The target is the catalytic subunit of molybdopterin synthase from Pseudomonadota: MIRIQEQDFDIAAELQKLRGSQSSIGAIANFVGIMRDSNNGKDVSVMTLEHYPKMAEQILEGLEQQALQRWNLIDTVIIHRVGKLTPGDNIVLIAVASKHRHDAFAACEFLIDQLKTAGPFWKQERADGDTRWVEERDSDKLASKRWQRETEETSD

The starting design is a 75-residue minibinder: GKKPGEIELKYADEDGDAETAYLTEKALKERIGKLELEIKNMDSKSPEVRAEQKEAKESRLRILKFVLAFEEANQ

Every structure and every effect on binding described here is computed, not measured.

The binder's first strand pairs with a target strand, through a backbone hydrogen bond from binder Lys10 to target His51. Its second helix covers the neighboring hydrophobic surface, formed by target Tyr52, Met55, Ile59 and Trp122. Target Glu50, Lys54 and Lys84 supply salt bridges. Each variant is built on the current lead, initially the starting design, and compared with it.

The binder with Glu8 to Asp and Val67 to Thr should bind far less avidly than the current lead. Glu8 only grazes the target, whereas Val67, in the second helix, rests on target Tyr52. Threonine keeps valine's shape but swaps a methyl for a hydroxyl, which may suit that ring poorly. No reliable pose emerges to check this.

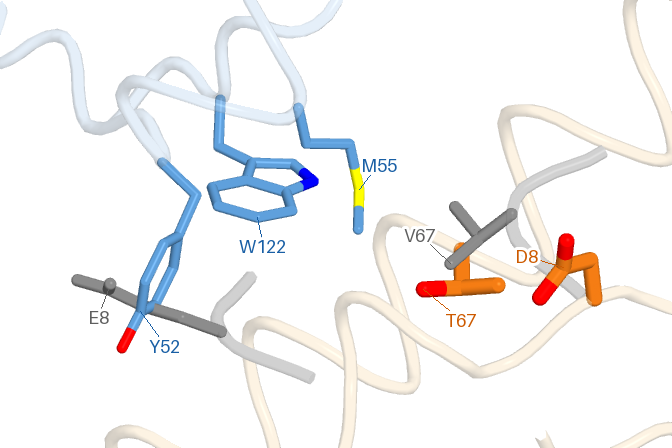
Val67 to Thr and Glu8 to Asp, with old side chains gray, new ones orange, and target Tyr52, Met55 and Trp122 blue. Here and below, any dashes link polar atoms that lie close in one sampled model; the discussion ignores those that don't recur across predictions.

For binding, Arg31 to Asn with Phe70 to Asp is predicted to be severely detrimental. Arg31, in the first helix, has no steady partner, but Phe70, in the second, lies against target Tyr52, Lys54, Met55 and Gln58. A short, charged aspartate probably cannot replace that broad nonpolar contact.

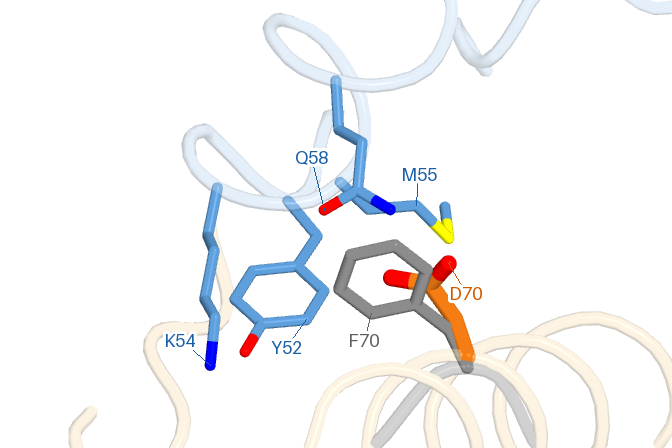
Phe70 to Asp, with target Tyr52, Lys54, Met55 and Gln58.

With Leu23 to Ile and Phe70 to Tyr introduced, predicted affinity falls sharply. Leu23, in the second strand, makes no lasting target contact. Tyrosine preserves the ring at position 70, so its hydroxyl may be hard to accommodate, although the two edits cannot be separated.

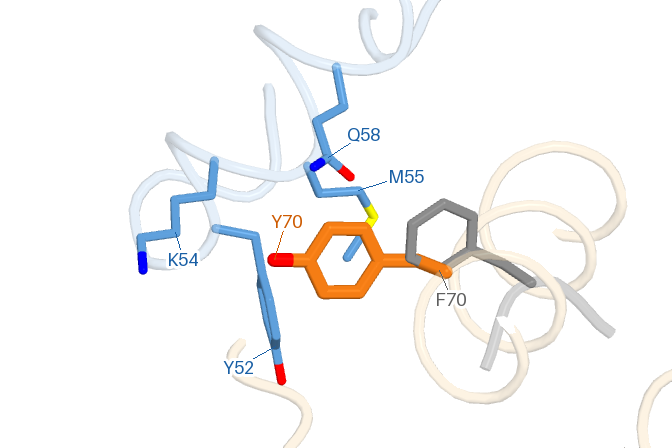
Phe70 to Tyr, with target Tyr52, Lys54, Met55 and Gln58.

The variant with Leu35 to Trp and Phe70 to Leu should bind much more weakly. Leu35 sits in the first helix, off the interface. Leucine keeps position 70 hydrophobic, which suggests that phenylalanine's size and flat face also matter.

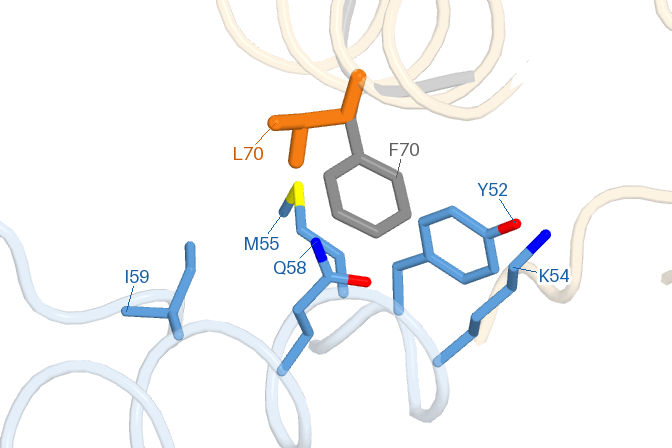
Phe70 to Leu, with target Tyr52, Met55, Gln58 and Ile59.

Lys2 to Leu with Glu71 to Trp is computed to be very harmful to binding. Lys2 is a loop residue without a stable partner. Glu71, in the second helix, hydrogen-bonds to target Tyr52 and forms a salt bridge with target Lys54, a pairing that an uncharged indole cannot reproduce.

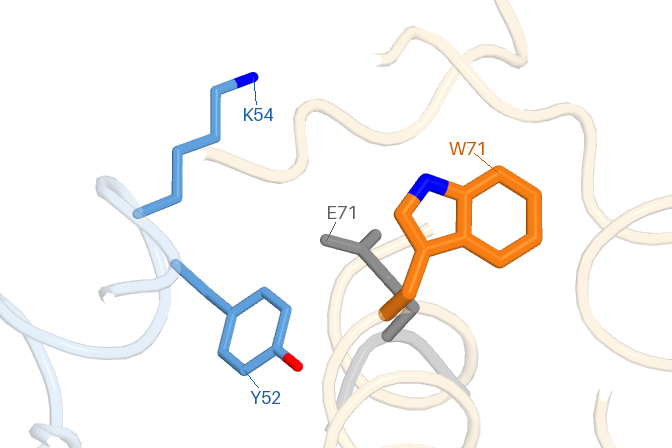
Glu71 to Trp, with target Tyr52 and Lys54.

With Ala12 to Lys and Gln53 to His, modelled affinity drops steeply. Binder Gln53 has no steady contact, while Ala12, in the first strand, fits against target Thr48, Glu50 and Gln124. Lysine may be too long for that space, or be repelled by target Lys84.

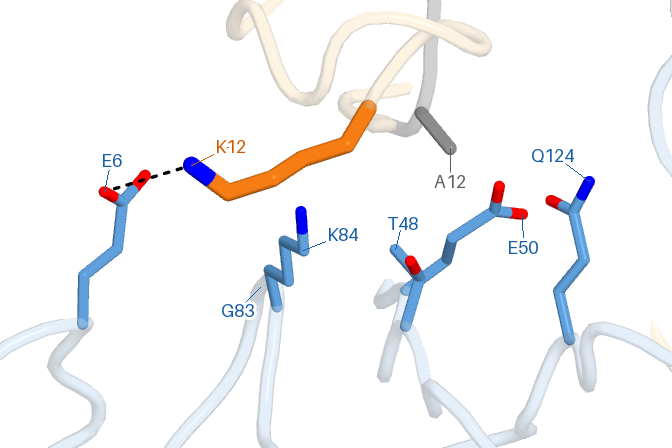
Ala12 to Lys, with target Thr48, Glu50, Lys84 and Gln124.

A binder carrying Asp15 to Glu and Glu71 to Tyr should hold the target far less tightly. Loop residue Asp15 has a backbone hydrogen bond with target Arg126, which glutamate could in principle keep. Losing the charge at position 71 again seems the likelier cause.

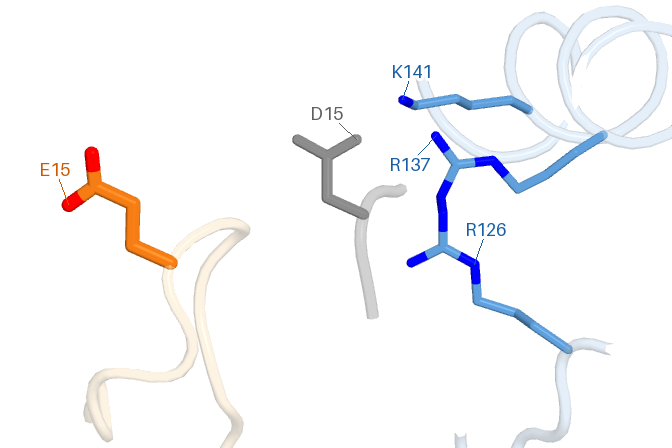
Asp15 to Glu, with target Arg126, Arg137 and Lys141.

Glu14 to Asp with Phe66 to Met is expected to be strongly detrimental. Glu14, in a loop, only brushes target Arg126. Phe66, in the second helix, covers target Met55 and Ile59, and a slimmer, more flexible methionine may fill that space less well.

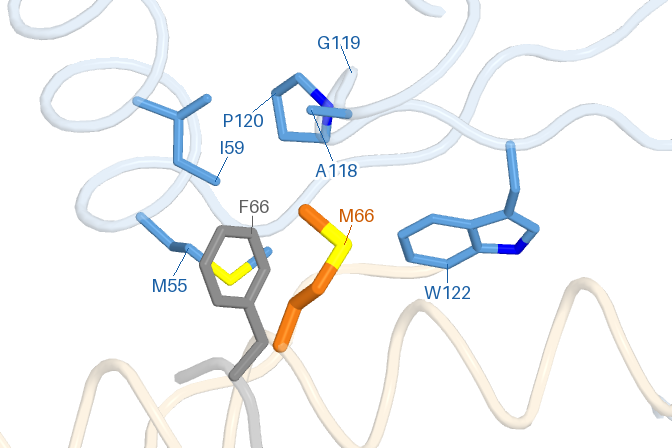
Phe66 to Met, with target Met55, Ile59, Pro120 and Trp122.

With Glu14 to Lys and Phe70 to Leu, predicted affinity falls a long way. The charge reversal affects a marginal contact. Leucine at position 70 has now fared badly alongside two different edits, strengthening the inference that the ring against target Tyr52 and Met55 matters.

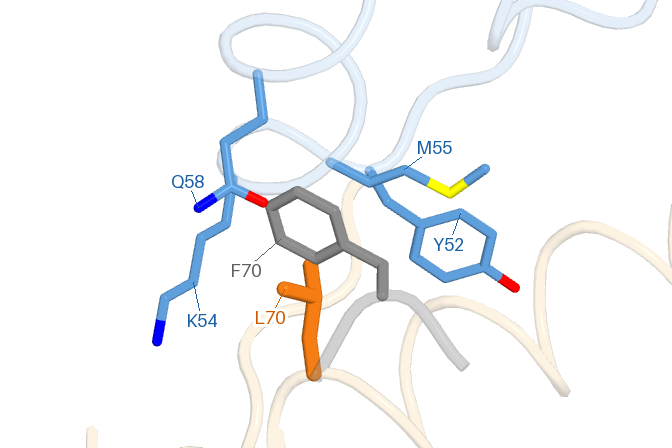
Phe70 to Leu, with target Tyr52, Lys54, Met55 and Gln58.

The binder with Glu8 to Trp and Gly16 to Gln should bind far less avidly. Gly16, in the second strand, has a backbone hydrogen bond with target Thr48. Glycine allows backbone shapes that other residues resist, so glutamine might disturb that bond. The bulky tryptophan could also contribute.

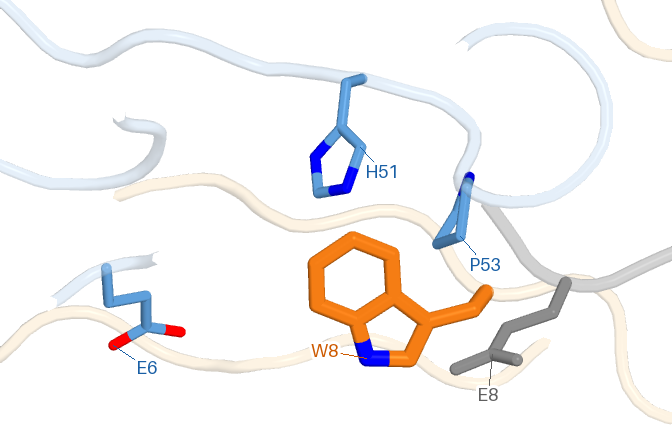
Glu8 to Trp, with target Glu6, His51 and Pro53.

For binding, Tyr22 to Arg with Ile63 to Arg is predicted to be detrimental. Tyr22, in the second strand, has no consistent contact here. Ile63, in the second helix, leans on target Trp122, where partly burying a charge is probably costly.

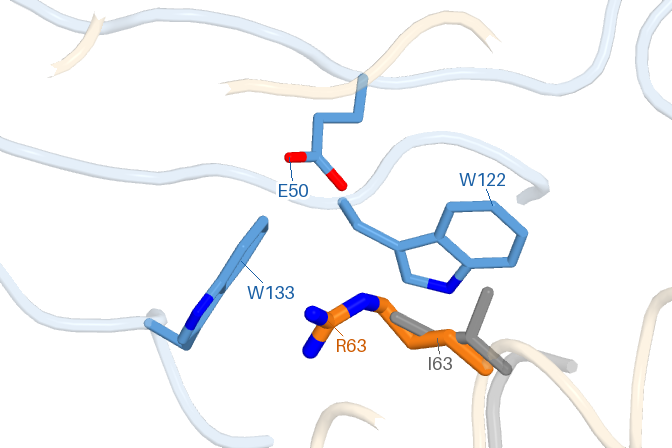
Ile63 to Arg, with target Glu50, Trp122 and Trp133.

With Glu8 to Val and Glu14 to Arg, computed affinity drops sharply. Both glutamates only skim the target, and the variant cannot be placed with confidence, so the contacts do not explain this loss.

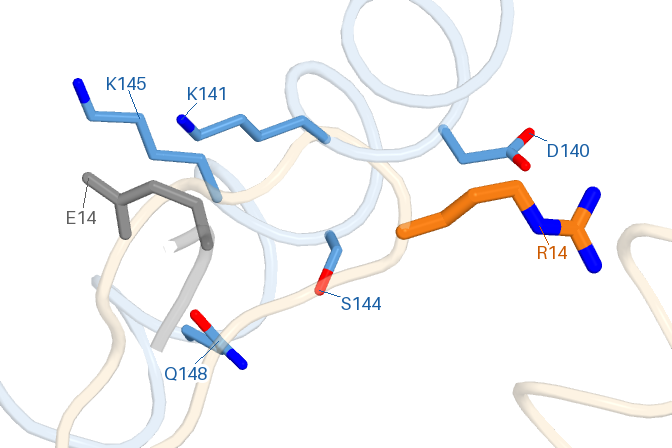
Glu14 to Arg, with target Asp140, Lys141, Ser144 and Lys145.

The variant with Glu8 to Leu and Ile63 to Phe should bind less tightly. One edit removes a charge at the rim, near target Tyr52 and Pro53, and the other enlarges the side chain facing target Trp122. Without a dependable pose, the cause remains open.

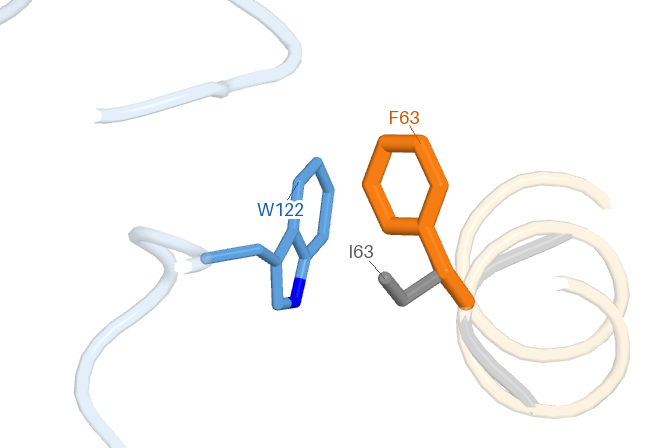
Ile63 to Phe, with target Trp122.

Ala12 to Val with Ile63 to Phe is predicted to be highly beneficial, and this variant becomes the current lead. Val12 keeps the contact with target Thr48 but trades target Glu50 and Gln124 for Gly83 and Lys84. Where Ile63 met only target Trp122, Phe63 also reaches target Glu50, His51 and Phe121. The pose shifts: binder Glu8 settles on target Tyr52, binder Glu52 forms a salt bridge with target Lys42, and binder Ser59 hydrogen-bonds to target Trp122. Meanwhile, binder Asp15, Gly16 and Asp17 lose their polar links.

Fuller hydrophobic packing plausibly outweighs those losses. Neither edit earns the credit alone, and since Phe63 fares worse when paired with Leu8, the accompanying edit evidently matters.

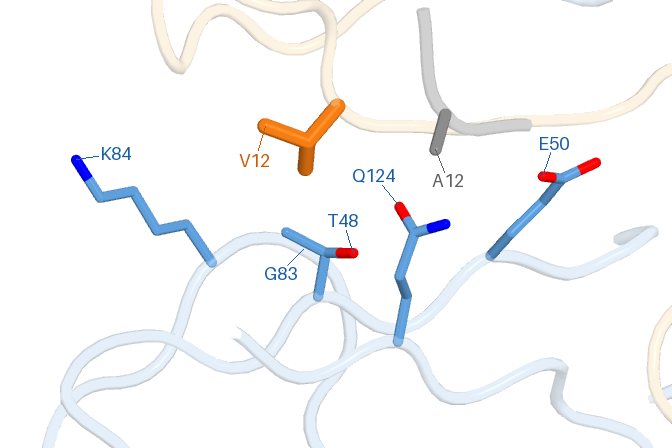
Ala12 to Val, with target Thr48, Glu50, Gly83, Lys84 and Gln124.

With Glu8 to Arg and Glu52 to Trp introduced, modelled affinity falls heavily. Both positions now touch the target. Tryptophan cannot keep the second helix's salt bridge to target Lys42, and arginine may unsettle the packing on target Tyr52, though the new arrangement is uncertain.

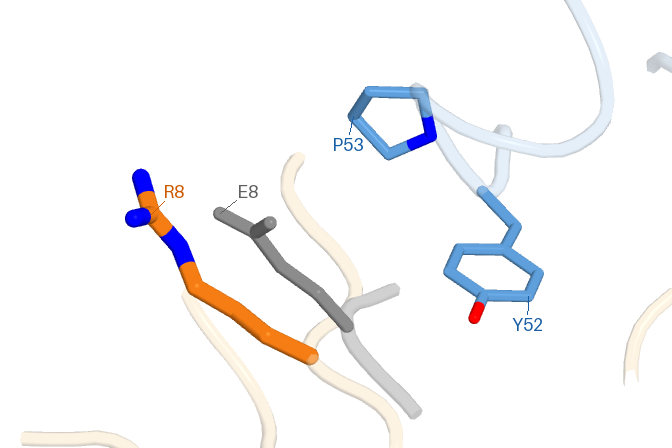
Glu8 to Arg, with target Tyr52 and Pro53.

The binder with Glu6 to Ile and Ala56 to Trp should bind more avidly, and it becomes the current lead. In the first strand, Glu6 hardly reached target Tyr52, whereas Ile6 lies against target Trp147. In the second helix, Ala56 had no steady partner, whereas Trp56 spans target Trp122, Trp133 and Glu135.

The pose moves again. Binder Arg31 gains a salt bridge with target Asp140, binder Glu52 and Gln53 meet target Trp133, and binder Glu8 leaves target Tyr52. Covering more of the target's tryptophans probably explains the gain, though each edit's share is unknown.

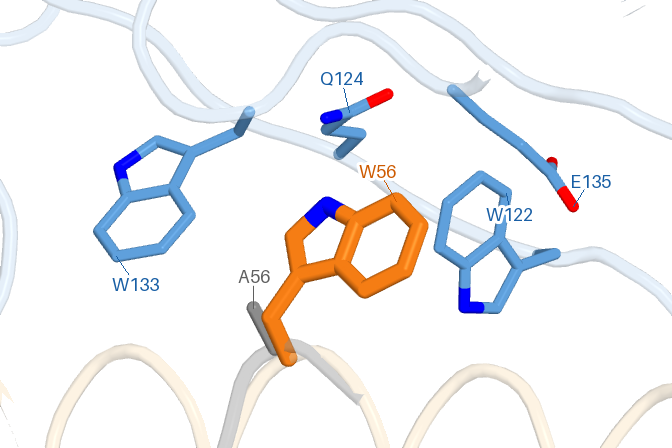
Ala56 to Trp, with target Trp122, Gln124, Trp133 and Glu135.

Lys10 to Thr with Tyr11 to Leu is expected to be very damaging to binding. Lys10 makes the strand pairing and rests on target His51 and Pro53, while Tyr11 lies against target Glu50 and Arg137. Shorter side chains may give up that packing and loosen the paired strands.

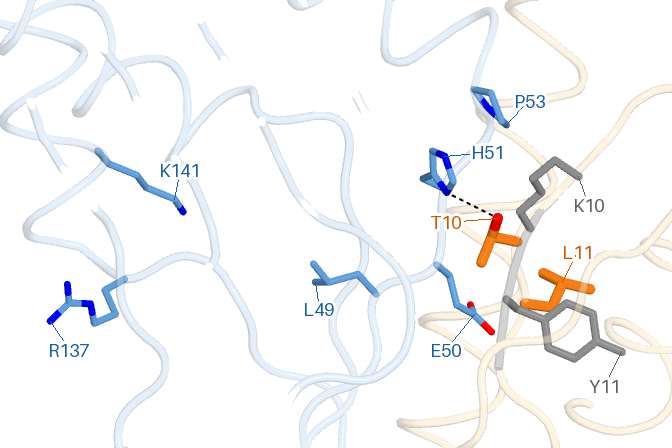
Lys10 to Thr and Tyr11 to Leu, with target Glu50, His51, Pro53 and Arg137.

With Arg60 to His and Glu71 to Trp, predicted affinity falls steeply. Arg60, in the second helix, touches target Trp122 and forms salt bridges with target Glu50 and Glu135, despite the like charge of target Arg137 nearby. Histidine, shorter and mostly neutral, is unlikely to sustain those bridges. Tryptophan probably also forfeits the hydrogen bond to target Tyr52.

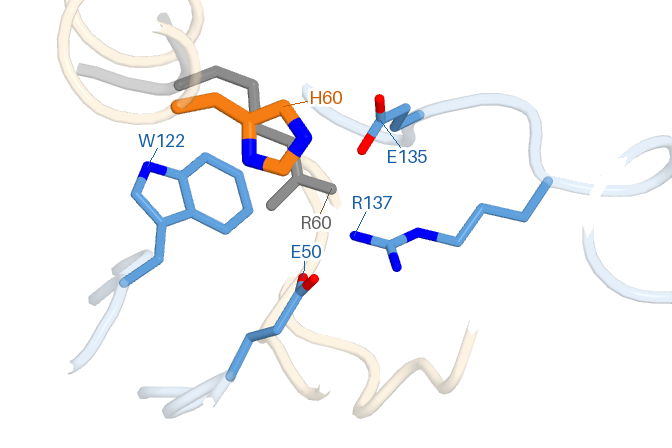
Arg60 to His, with target Glu50, Trp122, Glu135 and Arg137.

The best design of the series carries Glu6 to Ile, Ala12 to Val, Ala56 to Trp and Ile63 to Phe. Its interface is modelled with confidence, and it is predicted to bind far better than the start.

Its sequence is: GKKPGIIELKYVDEDGDAETAYLTEKALKERIGKLELEIKNMDSKSPEVRAEQKEWKESRLRFLKFVLAFEEANQ

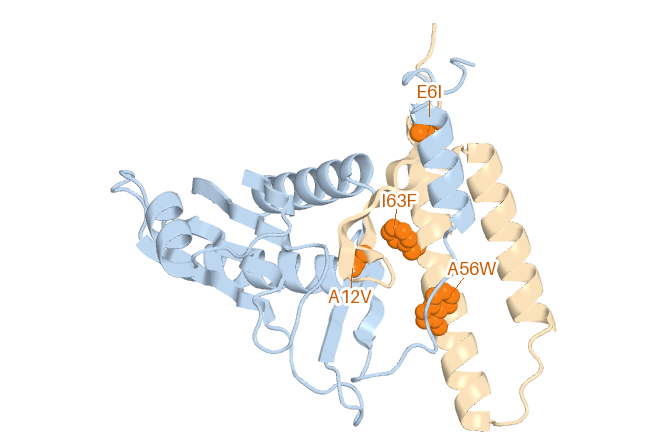
The final complex, with the target pale blue, the binder pale orange, and side chains that differ from the start as orange spheres.

Against this target, the predictions favor a paired strand beside a helix rich in aromatic side chains. On the binder's strand, they favor Lys10 against target His51, Tyr11 against target Glu50, a compact hydrophobic residue at position 12, and isoleucine at position 6 for target Trp147. On the helix, they favor large rings at positions 56 and 63 around target Trp122, with Phe66, Val67 and Phe70 covering the patch at target Tyr52 and Met55. Polar partners border this core: binder Arg60 for target Glu50 and Glu135, binder Glu52 for target Lys42 and Arg132, and binder Glu71 for target Tyr52.

The predictions disfavor polar or charged replacements in the hydrophobic core, even conservative changes to binder Phe66 or Phe70, lysine at position 12, and aromatic rings in place of those charged partners. Every variant that replaces binder Glu8 also fares worse, for unclear reasons. Because all edits come in pairs, each preference at a single position remains an inference.